# Nanobody design review: a bacterial CBS domain-containing protein

Target sequence: MGGYDAAAIRQLVEHSAAAGTLDRQNHEALAGALDLQTLTLGDLLPQGQHPVKVAPDADVEAVQNAAACSGHLRILVQPDHTPESVPGVVHVRDTLTMEPSAPIQPLIQQALTLPSTTPLHEALASMRRNSRQLAAVTQDNRFTGVVTLTDVLRGVLPRAA

Starting nanobody, numbered sequentially along the chain: QVQLVESGGGSVQAGGSLRLSCAASGYTDYIVRMAWFRQAPGKGDERVAVIRRYNGETNYADSVKGRFTISQDNAKNTVYLQMNSLKPEDTALYYCASQSIPPGRLLETNWGQGTQVTVSS

A model of the two together, with the target as the first chain:
């Protein structure tokens, strides 16, 4: 019965100490090594989620119901048969003085549209310059999702310590 | 929270190959990128490879370019590291990391425990 090999014991001791150091100090430095890849709008799009939308021929009531069910104040407008087309946007506030059966076409605003490859800093600047709280994101000229100004801002801030 | 579990480590002769896996679980919808790191005995940690989740864009350390390939299967929330033409200096604890931006939170990094790779002469 031999004892432990001295090199193996040393490695075990060094591994244990490094693991503790890794959990606190090294993690912050190592996370910084990942920051070399600039985040883009594509990074913010959650997998498998679909934005709340209505058809362009919808009425005011449809928009108000979509907002009530989803809790979103900005409702996308897009034909059901072309889910890759860039949507319009209707803000629920703009419907409050209208009849429930009124068409929504006069209320539809064009969405600010940005490619998924747009760096978050550039996206933030564009959204602020255009006074937009929401941007439609495209990949290969196809609509892939939406981001909010808040989401973009959080992505440009330093990571949680 | 994202939990990461690595597998596929082991011992192999120089010139051989191994394939590592890192399975992510938990709150994975907001992962923006995943990476492999390694810590060799007596050396500091090294970022080996990174993959951007939404488009598959990759980046490699110079020491592994042409020999290692990172890939992903987003349906399984898993990333892989295919390691070819292994050398004794590739001996290390290999561990994965994920970065996420969940709603209402800042960028977060999560770390796996690692899997040992040993390459003998």
């Amino acid at each position: 019965m031999g004892g432990y090999d001295a090199a193996a014991i040393r490695q075990l001791v060094e591994h244990s100490a490094a693991a503790g150091t890794l959990d606190r100090q090294n993690h912050e430095a190592l996370a910084g090594a990942l920051d070399l890849q600039t985040l883009t709008l594509g990074d913010l799009l959650p997998q498998g989620q679909h934005p709340v939308k209505v058809a362009p021929d919808a009425d005011v009531e449809a928009v108000q119901n979509a907002a009530a069910c989803s809790g979103h104040l900005r409702i996308l407008v897009q034909p059901d048969h072309t889910p890759e087309s860039v949507p319009g946007v209707v803000h629920v506030r703009d419907t409050l003085t209208m009849e429930p059966s009124a068409p929504i076409q006069p209320l539809i605003q064009q969405a600010l549209t940005l490619p998924s490859t747009t760096p978050l800093h550039e996206a933030l600047a564009s959204m602020r310059r255009n006074s937009r709280q929401l941007a439609a994101v495209t990949q290969d000229n196809r609509f892939t999702g939406v981001v909010t100004l808040t989401d973009v801002l959080r992505g440009v801030l330093p990571r949680a310590a | 929270q994202v939990q990461l579990v690595e597998s596929g480590g082991g011992s192999v002769q120089a010139g051989g190959s191994l394939r590592l896996s890192c399975a992510a679980s938990g709150y994975t919808d907001y992962i923006v990128r995943m990476a492999w790191f390694r810590q060799a005995p007596g050396k500091g940690d090294e970022r080996v490879a990174v993959i951007r989740r939404y488009n598959g864009e990759t980046n490699y350390a110079d020491s592994v370019k042409g020999r290692f390939t990172i890939s992903q299967d987003n349906a399984k929330n898993t990333v892989y590291l295919q390691m070819n033409s292994l050398k004794p200096e590739d001996t290390a604890l290999y561990y994965c990391a994920s970065q996420s931006i969940p709603p209402g939170r800042l960028l977060e990094t999560n770390w796996g425990q690692g899997t040992q790779v040993t390459v003998s002469s």

All structures and effects on binding described here are computational predictions, not measurements.

## Step 1: Arg33 to Tyr

The binder's Arg33, in CDR1, forms a salt bridge with target Asp35 and hydrogen bonds with the backbone of Leu34 and Gln37. Mutation to Tyr is predicted to destabilize the complex and is dropped. The variant cannot be placed reliably, so the reason is unclear.

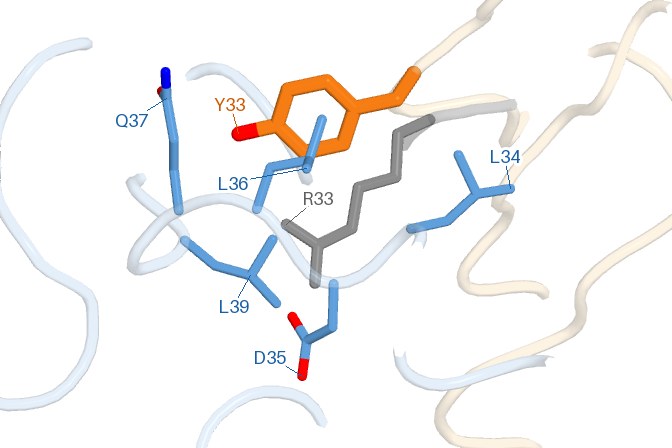
Arg33 to Tyr, with the old side chain gray, the new one orange and target residues, including Leu34, Asp35 and Gln37, blue. Dashes in these pictures mark polar contacts in a single prediction; the text goes by what most predictions agree on, which may be fewer bonds.

## Step 2: Val32 to Ala, Leu107 to Ile, Thr109 to Pro

Val32 in CDR1 rests against target Leu39 and Asp43. In CDR3, Leu107 contacts target Arg159 and Ala160, while Thr109 meets target Ala31. Together the mutations are expected to enhance affinity, and all three enter the parent sequence.

The binder shifts. Pro109 spreads across target His27, Leu30 and Ala31, Ala32 retains only target Asp43, and Ile107 only target Arg159. Binder Asp29 gains hydrogen bonds to target Gln47 and Gln49. Proline's nonpolar ring may suit that helical surface, though its contribution is not isolated.

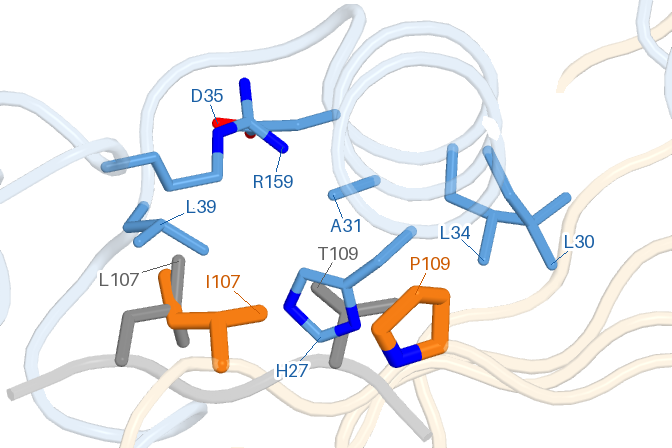
Leu107 to Ile and Thr109 to Pro, with target His27, Leu30, Ala31 and Arg159.

## Step 3: Tyr54 to Asn, Pro109 to Ile

Tyr54 in CDR2 lies against target Gly42, Asp43, Ser116 and Gln139, hydrogen bonding to Thr40 and the Ser116 backbone. Pro109 covers the target helix around Leu30. The pair is predicted to be severely damaging and is discarded. No dependable binding geometry emerges, and this step alone cannot apportion the loss.

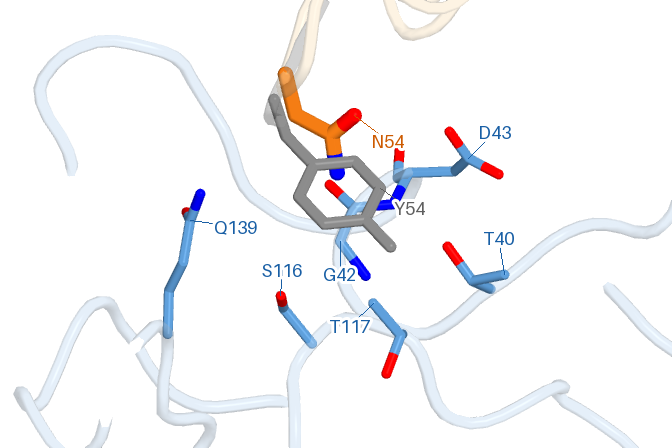
Tyr54 to Asn, with target Thr40, Gly42, Asp43 and Ser116.

## Step 4: Tyr54 to Asn

Here only Tyr54 changes, at its site between target Thr40 and Ser116. The variant underperforms the parent sequence in silico by a wide margin and is not kept. It too lacks a credible placement, so this mutation suffices for a large loss. Asn can hydrogen bond but is probably too short to replace the ring.

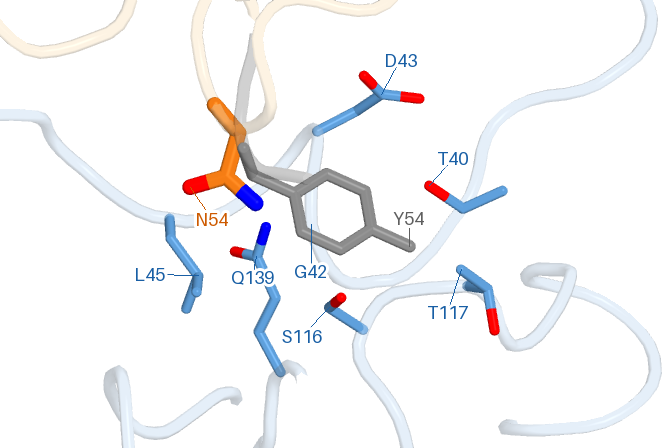
Tyr54 to Asn, with target Thr40, Asp43, Leu45, Ser116 and Gln139.

## Step 5: Arg33 to Gly, Ala35 to Val, Asn59 to Pro

Binder Arg33 now pairs with both Asp35 and Asp43 of the target. Ala35 in CDR1 grazes target Leu34, and Asn59 in CDR2 grazes target Gln37. The combination is predicted to be deleterious, so the parent sequence stands.

Gly33 gives up the salt bridges, Val35 meets target Ala33, and Pro59 makes no consistent contact. The binder moves, and its Tyr54 loses the hydrogen bond to target Ser116. Removing the side chain at 33 may contribute, but any of the mutations could be responsible.

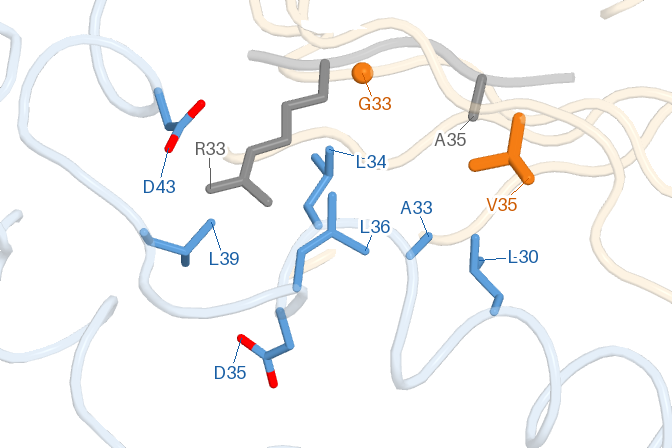
Arg33 to Gly and Ala35 to Val, with target Ala33, Leu34, Asp35 and Asp43.

## Step 6: Ile101 to Tyr, Pro103 to Arg

In CDR3, Ile101 sits against target Leu39 and Leu44, while Pro103 only brushes target Asp151. These mutations are predicted to stabilize the complex, and both are carried forward.

Tyr101 keeps the leucine contacts and adds a hydrogen bond to target Asp35. Arg103 hydrogen bonds through its backbone to target Arg154, and neighboring Gly104 to the backbone of target Gly155. The gain may come from the tyrosine, from freeing the loop of proline's constraint, or from both.

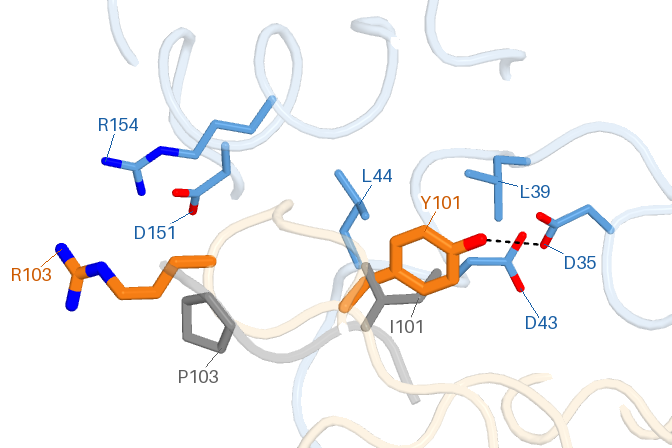
Ile101 to Tyr and Pro103 to Arg, with target Asp35, Leu39, Leu44 and Arg154.

## Step 7: Asp29 to Tyr, Tyr30 to Trp

Asp29 in CDR1 shares a backbone hydrogen bond with target Gln47, and Tyr30 leans on target Pro46. Enlarging both is expected to reduce affinity sharply, and neither mutation is retained. The modelled complex is too uncertain to interpret, though this edge may lack room for the added bulk.

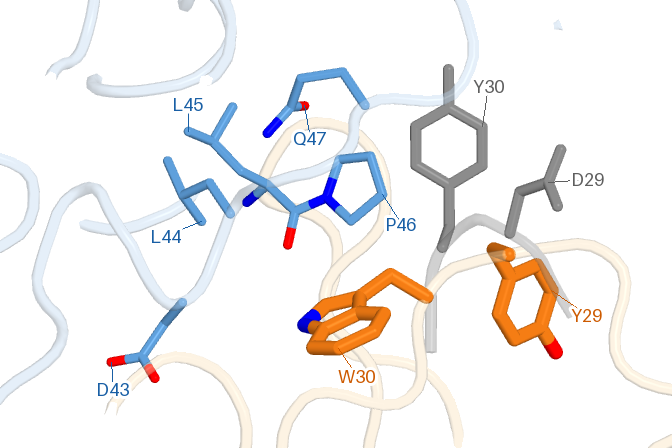
Asp29 to Tyr and Tyr30 to Trp, with target Leu45, Pro46 and Gln47.

## Step 8: Arg53 to Glu, Leu106 to His

Arg53 in CDR2 hydrogen bonds to target Gln47, and Leu106 in CDR3 lies against target Arg159. The pair is predicted to be strongly deleterious and is set aside. There are no trustworthy contacts to inspect. Charge reversal in a loop that engages target Asp43 is a possible cause, but His106 cannot be excluded.

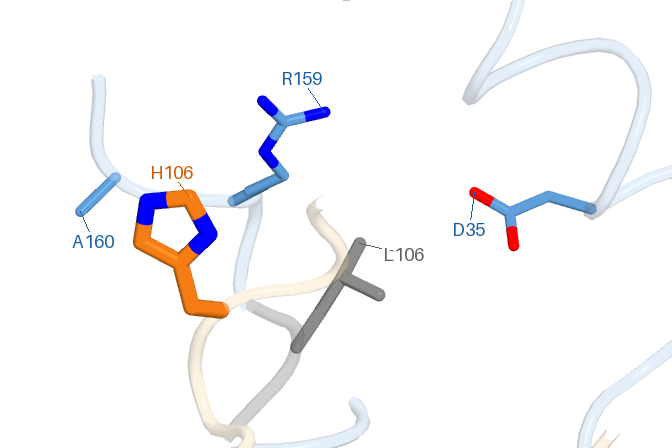
Leu106 to His, overlaid on the parent sequence's pose, with target Asp35, Arg159 and Ala160.

## Step 9: Arg53 to His

Binder Arg53, which lies along target Gln47 as well as hydrogen bonding to it, now changes alone. His underperforms in silico, so Arg stays. Both interactions survive, and binder Thr28 adds a backbone hydrogen bond to the same glutamine, so the contacts do not explain the loss.

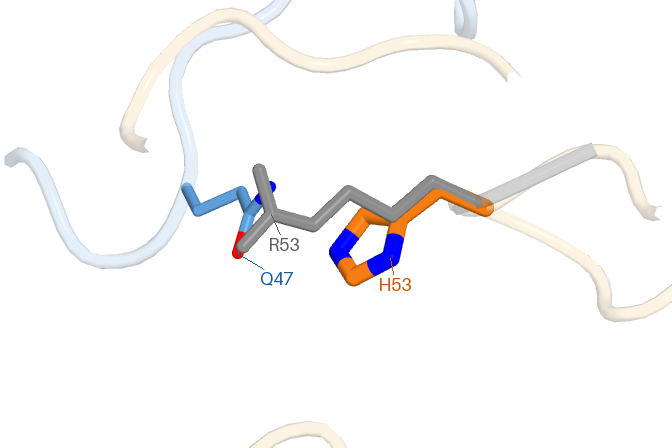
Arg53 to His, with target Gln47.

## Step 10: Tyr54 to Phe

This mutation removes the hydroxyl from binder Tyr54, which hydrogen bonds to target Thr40 and Ser116. The change is expected to reduce affinity and is not adopted.

Phe54 still covers target Gly42, Asp43 and Ser116, and its backbone bonds to Gln139, but both original hydrogen bonds disappear. The penalty is smaller than with Asn, suggesting that ring and hydroxyl each contribute.

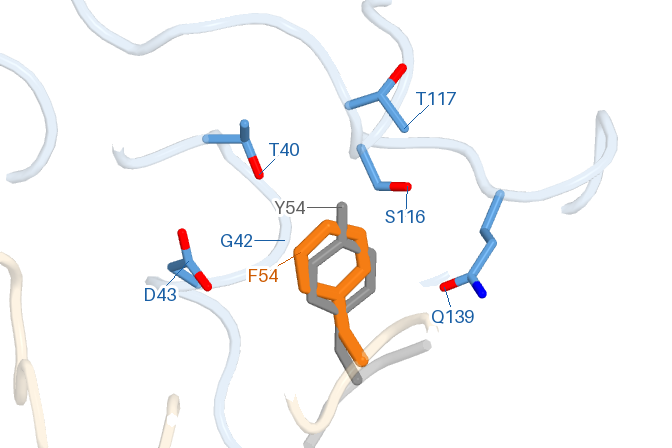
Tyr54 to Phe, with target Thr40, Asp43, Ser116 and Gln139.

## Step 11: Arg103 to Ala, Leu106 to Tyr

Binder Arg103 engages target Arg154 through its backbone, and Leu106 contacts target Arg159. The double mutation is predicted to be neutral, leaving the parent sequence unchanged.

Ala103 preserves the backbone bond, which suggests that the arginine side chain is dispensable. Tyr106 adds a hydrogen bond to target Arg159, while Tyr101 loses contact with target Leu44, so gains and losses may cancel.

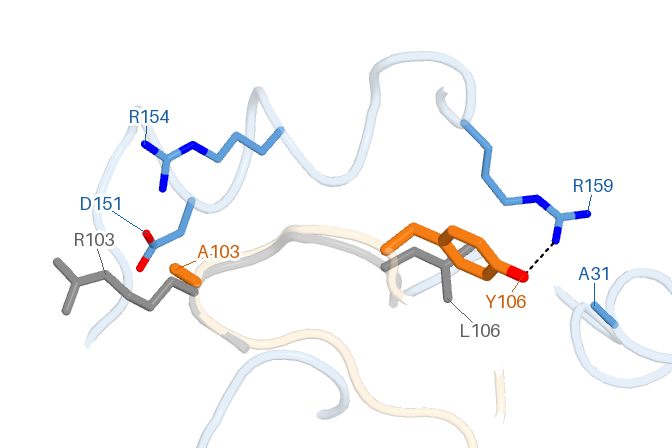
Arg103 to Ala and Leu106 to Tyr, with the old binder overlaid on the new pose beside target Asp151, Arg154 and Arg159.

## Step 12: Leu106 to Pro

Binder Leu106, beside target Arg159, is mutated on its own. Proline is predicted to be tolerated, with no clear gain, and Leu remains. Pro106 only skims target Arg154 and Arg159, so close packing here appears to matter little.

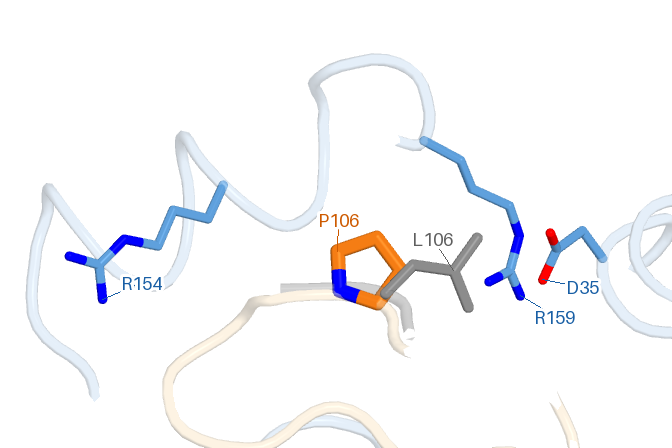
Leu106 to Pro, with target Asp35, Arg154 and Arg159.

## Step 13: Tyr101 to Arg

Binder Tyr101 covers target Leu39 and Leu44 and hydrogen bonds to Asp35. Arg is predicted to destabilize the complex greatly and is rejected. No convincing bound arrangement is found. Although Arg could in principle pair with the aspartate, its charge probably fits poorly against leucines that accept Ile or Tyr.

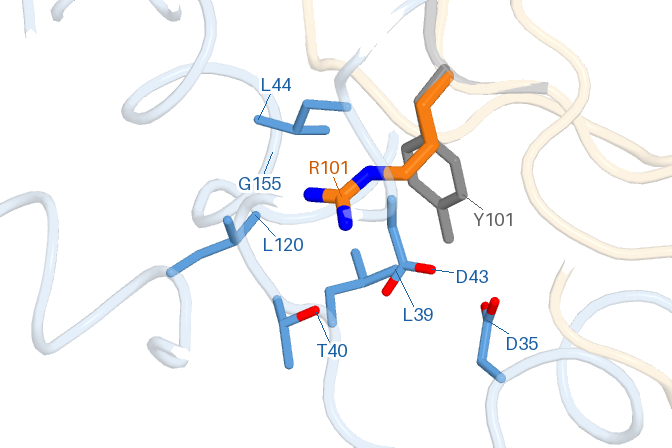
Tyr101 to Arg, overlaid on the parent sequence's pose, with target Asp35, Leu39 and Leu44.

## Step 14: Tyr54 to Glu, Tyr101 to Phe

Binder Tyr54 bridges target Thr40 and Ser116, while Tyr101 engages target Asp35 and the two leucines. Changing both is predicted to be highly damaging, and the tyrosines stay. The binder's position becomes uncertain. Glu54 is the likelier cause, since it removes the ring and brings negative charge near target Asp43, but Phe101 is not tested alone.

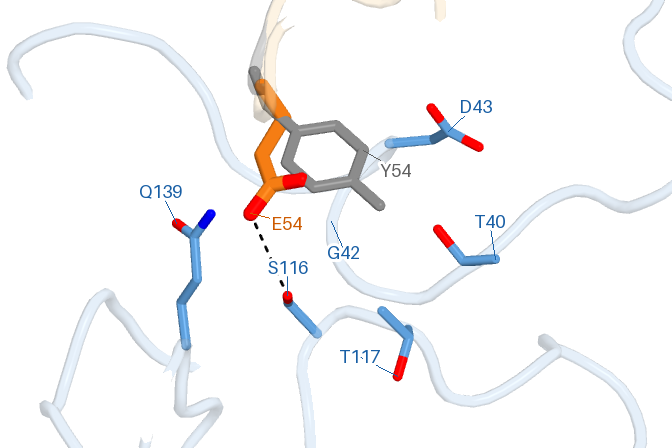
Tyr54 to Glu, with target Thr40, Gly42, Asp43 and Ser116.

## Step 15: Arg33 to Phe

Binder Arg33 forms a salt bridge with target Asp43 and hydrogen bonds with the backbone of Leu34 and Gln37. Phe is predicted to be advantageous and joins the parent sequence.

The ring exchanges those polar interactions for packing against target Leu39 and Asp43, perhaps avoiding the cost of burying a charge. Tyr's opposite result in step 1 could reflect its hydroxyl or the different parent sequence and binding position.

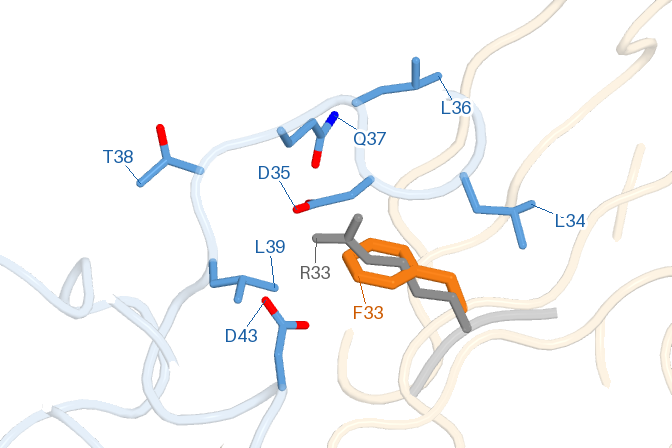
Arg33 to Phe, with target Leu34, Gln37, Leu39 and Asp43.

## The resulting design

The best design comes from step 15 and carries Val32 to Ala, Arg33 to Phe, Ile101 to Tyr, Pro103 to Arg, Leu107 to Ile and Thr109 to Pro. It far outperforms the starting nanobody in silico, with moderate confidence in the predicted interface.

Final sequence: QVQLVESGGGSVQAGGSLRLSCAASGYTDYIAFMAWFRQAPGKGDERVAVIRRYNGETNYADSVKGRFTISQDNAKNTVYLQMNSLKPEDTALYYCASQSYPRGRLIEPNWGQGTQVTVSS

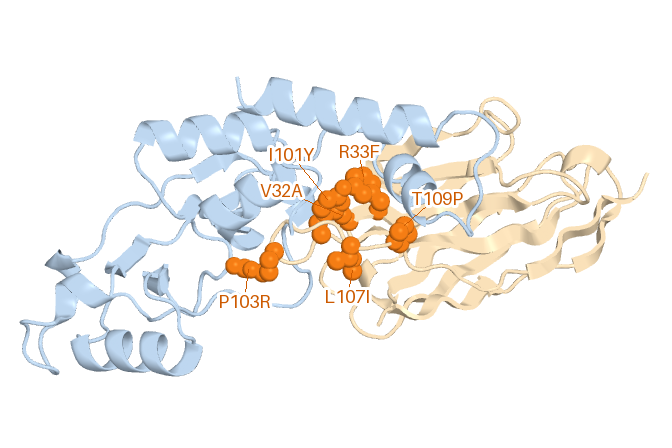
The final complex, with the target pale blue, the binder pale orange and the mutated side chains as orange spheres.

## What this target wants from a binder

The predictions most clearly favor Tyr at binder position 54, with its ring over target Gly42 and Asp43 and hydrogen bonds to Thr40 and Ser116. They also favor uncharged aromatics around target Leu39, with Phe at binder position 33 and Tyr at 101, and prefer Arg to His at 53. Pro109 and the backbone bonds from 103 and 104 accompany gains, although, like Tyr101, they arrive with other changes. Side chains at 103 and 106 appear more flexible in identity.

The predictions argue against losing the ring or hydroxyl at 54 and against Arg at 101. On the weaker evidence of combined mutations, they also discourage acidic residues at 53 or 54, Gly at 33, and enlarging 29 and 30 together.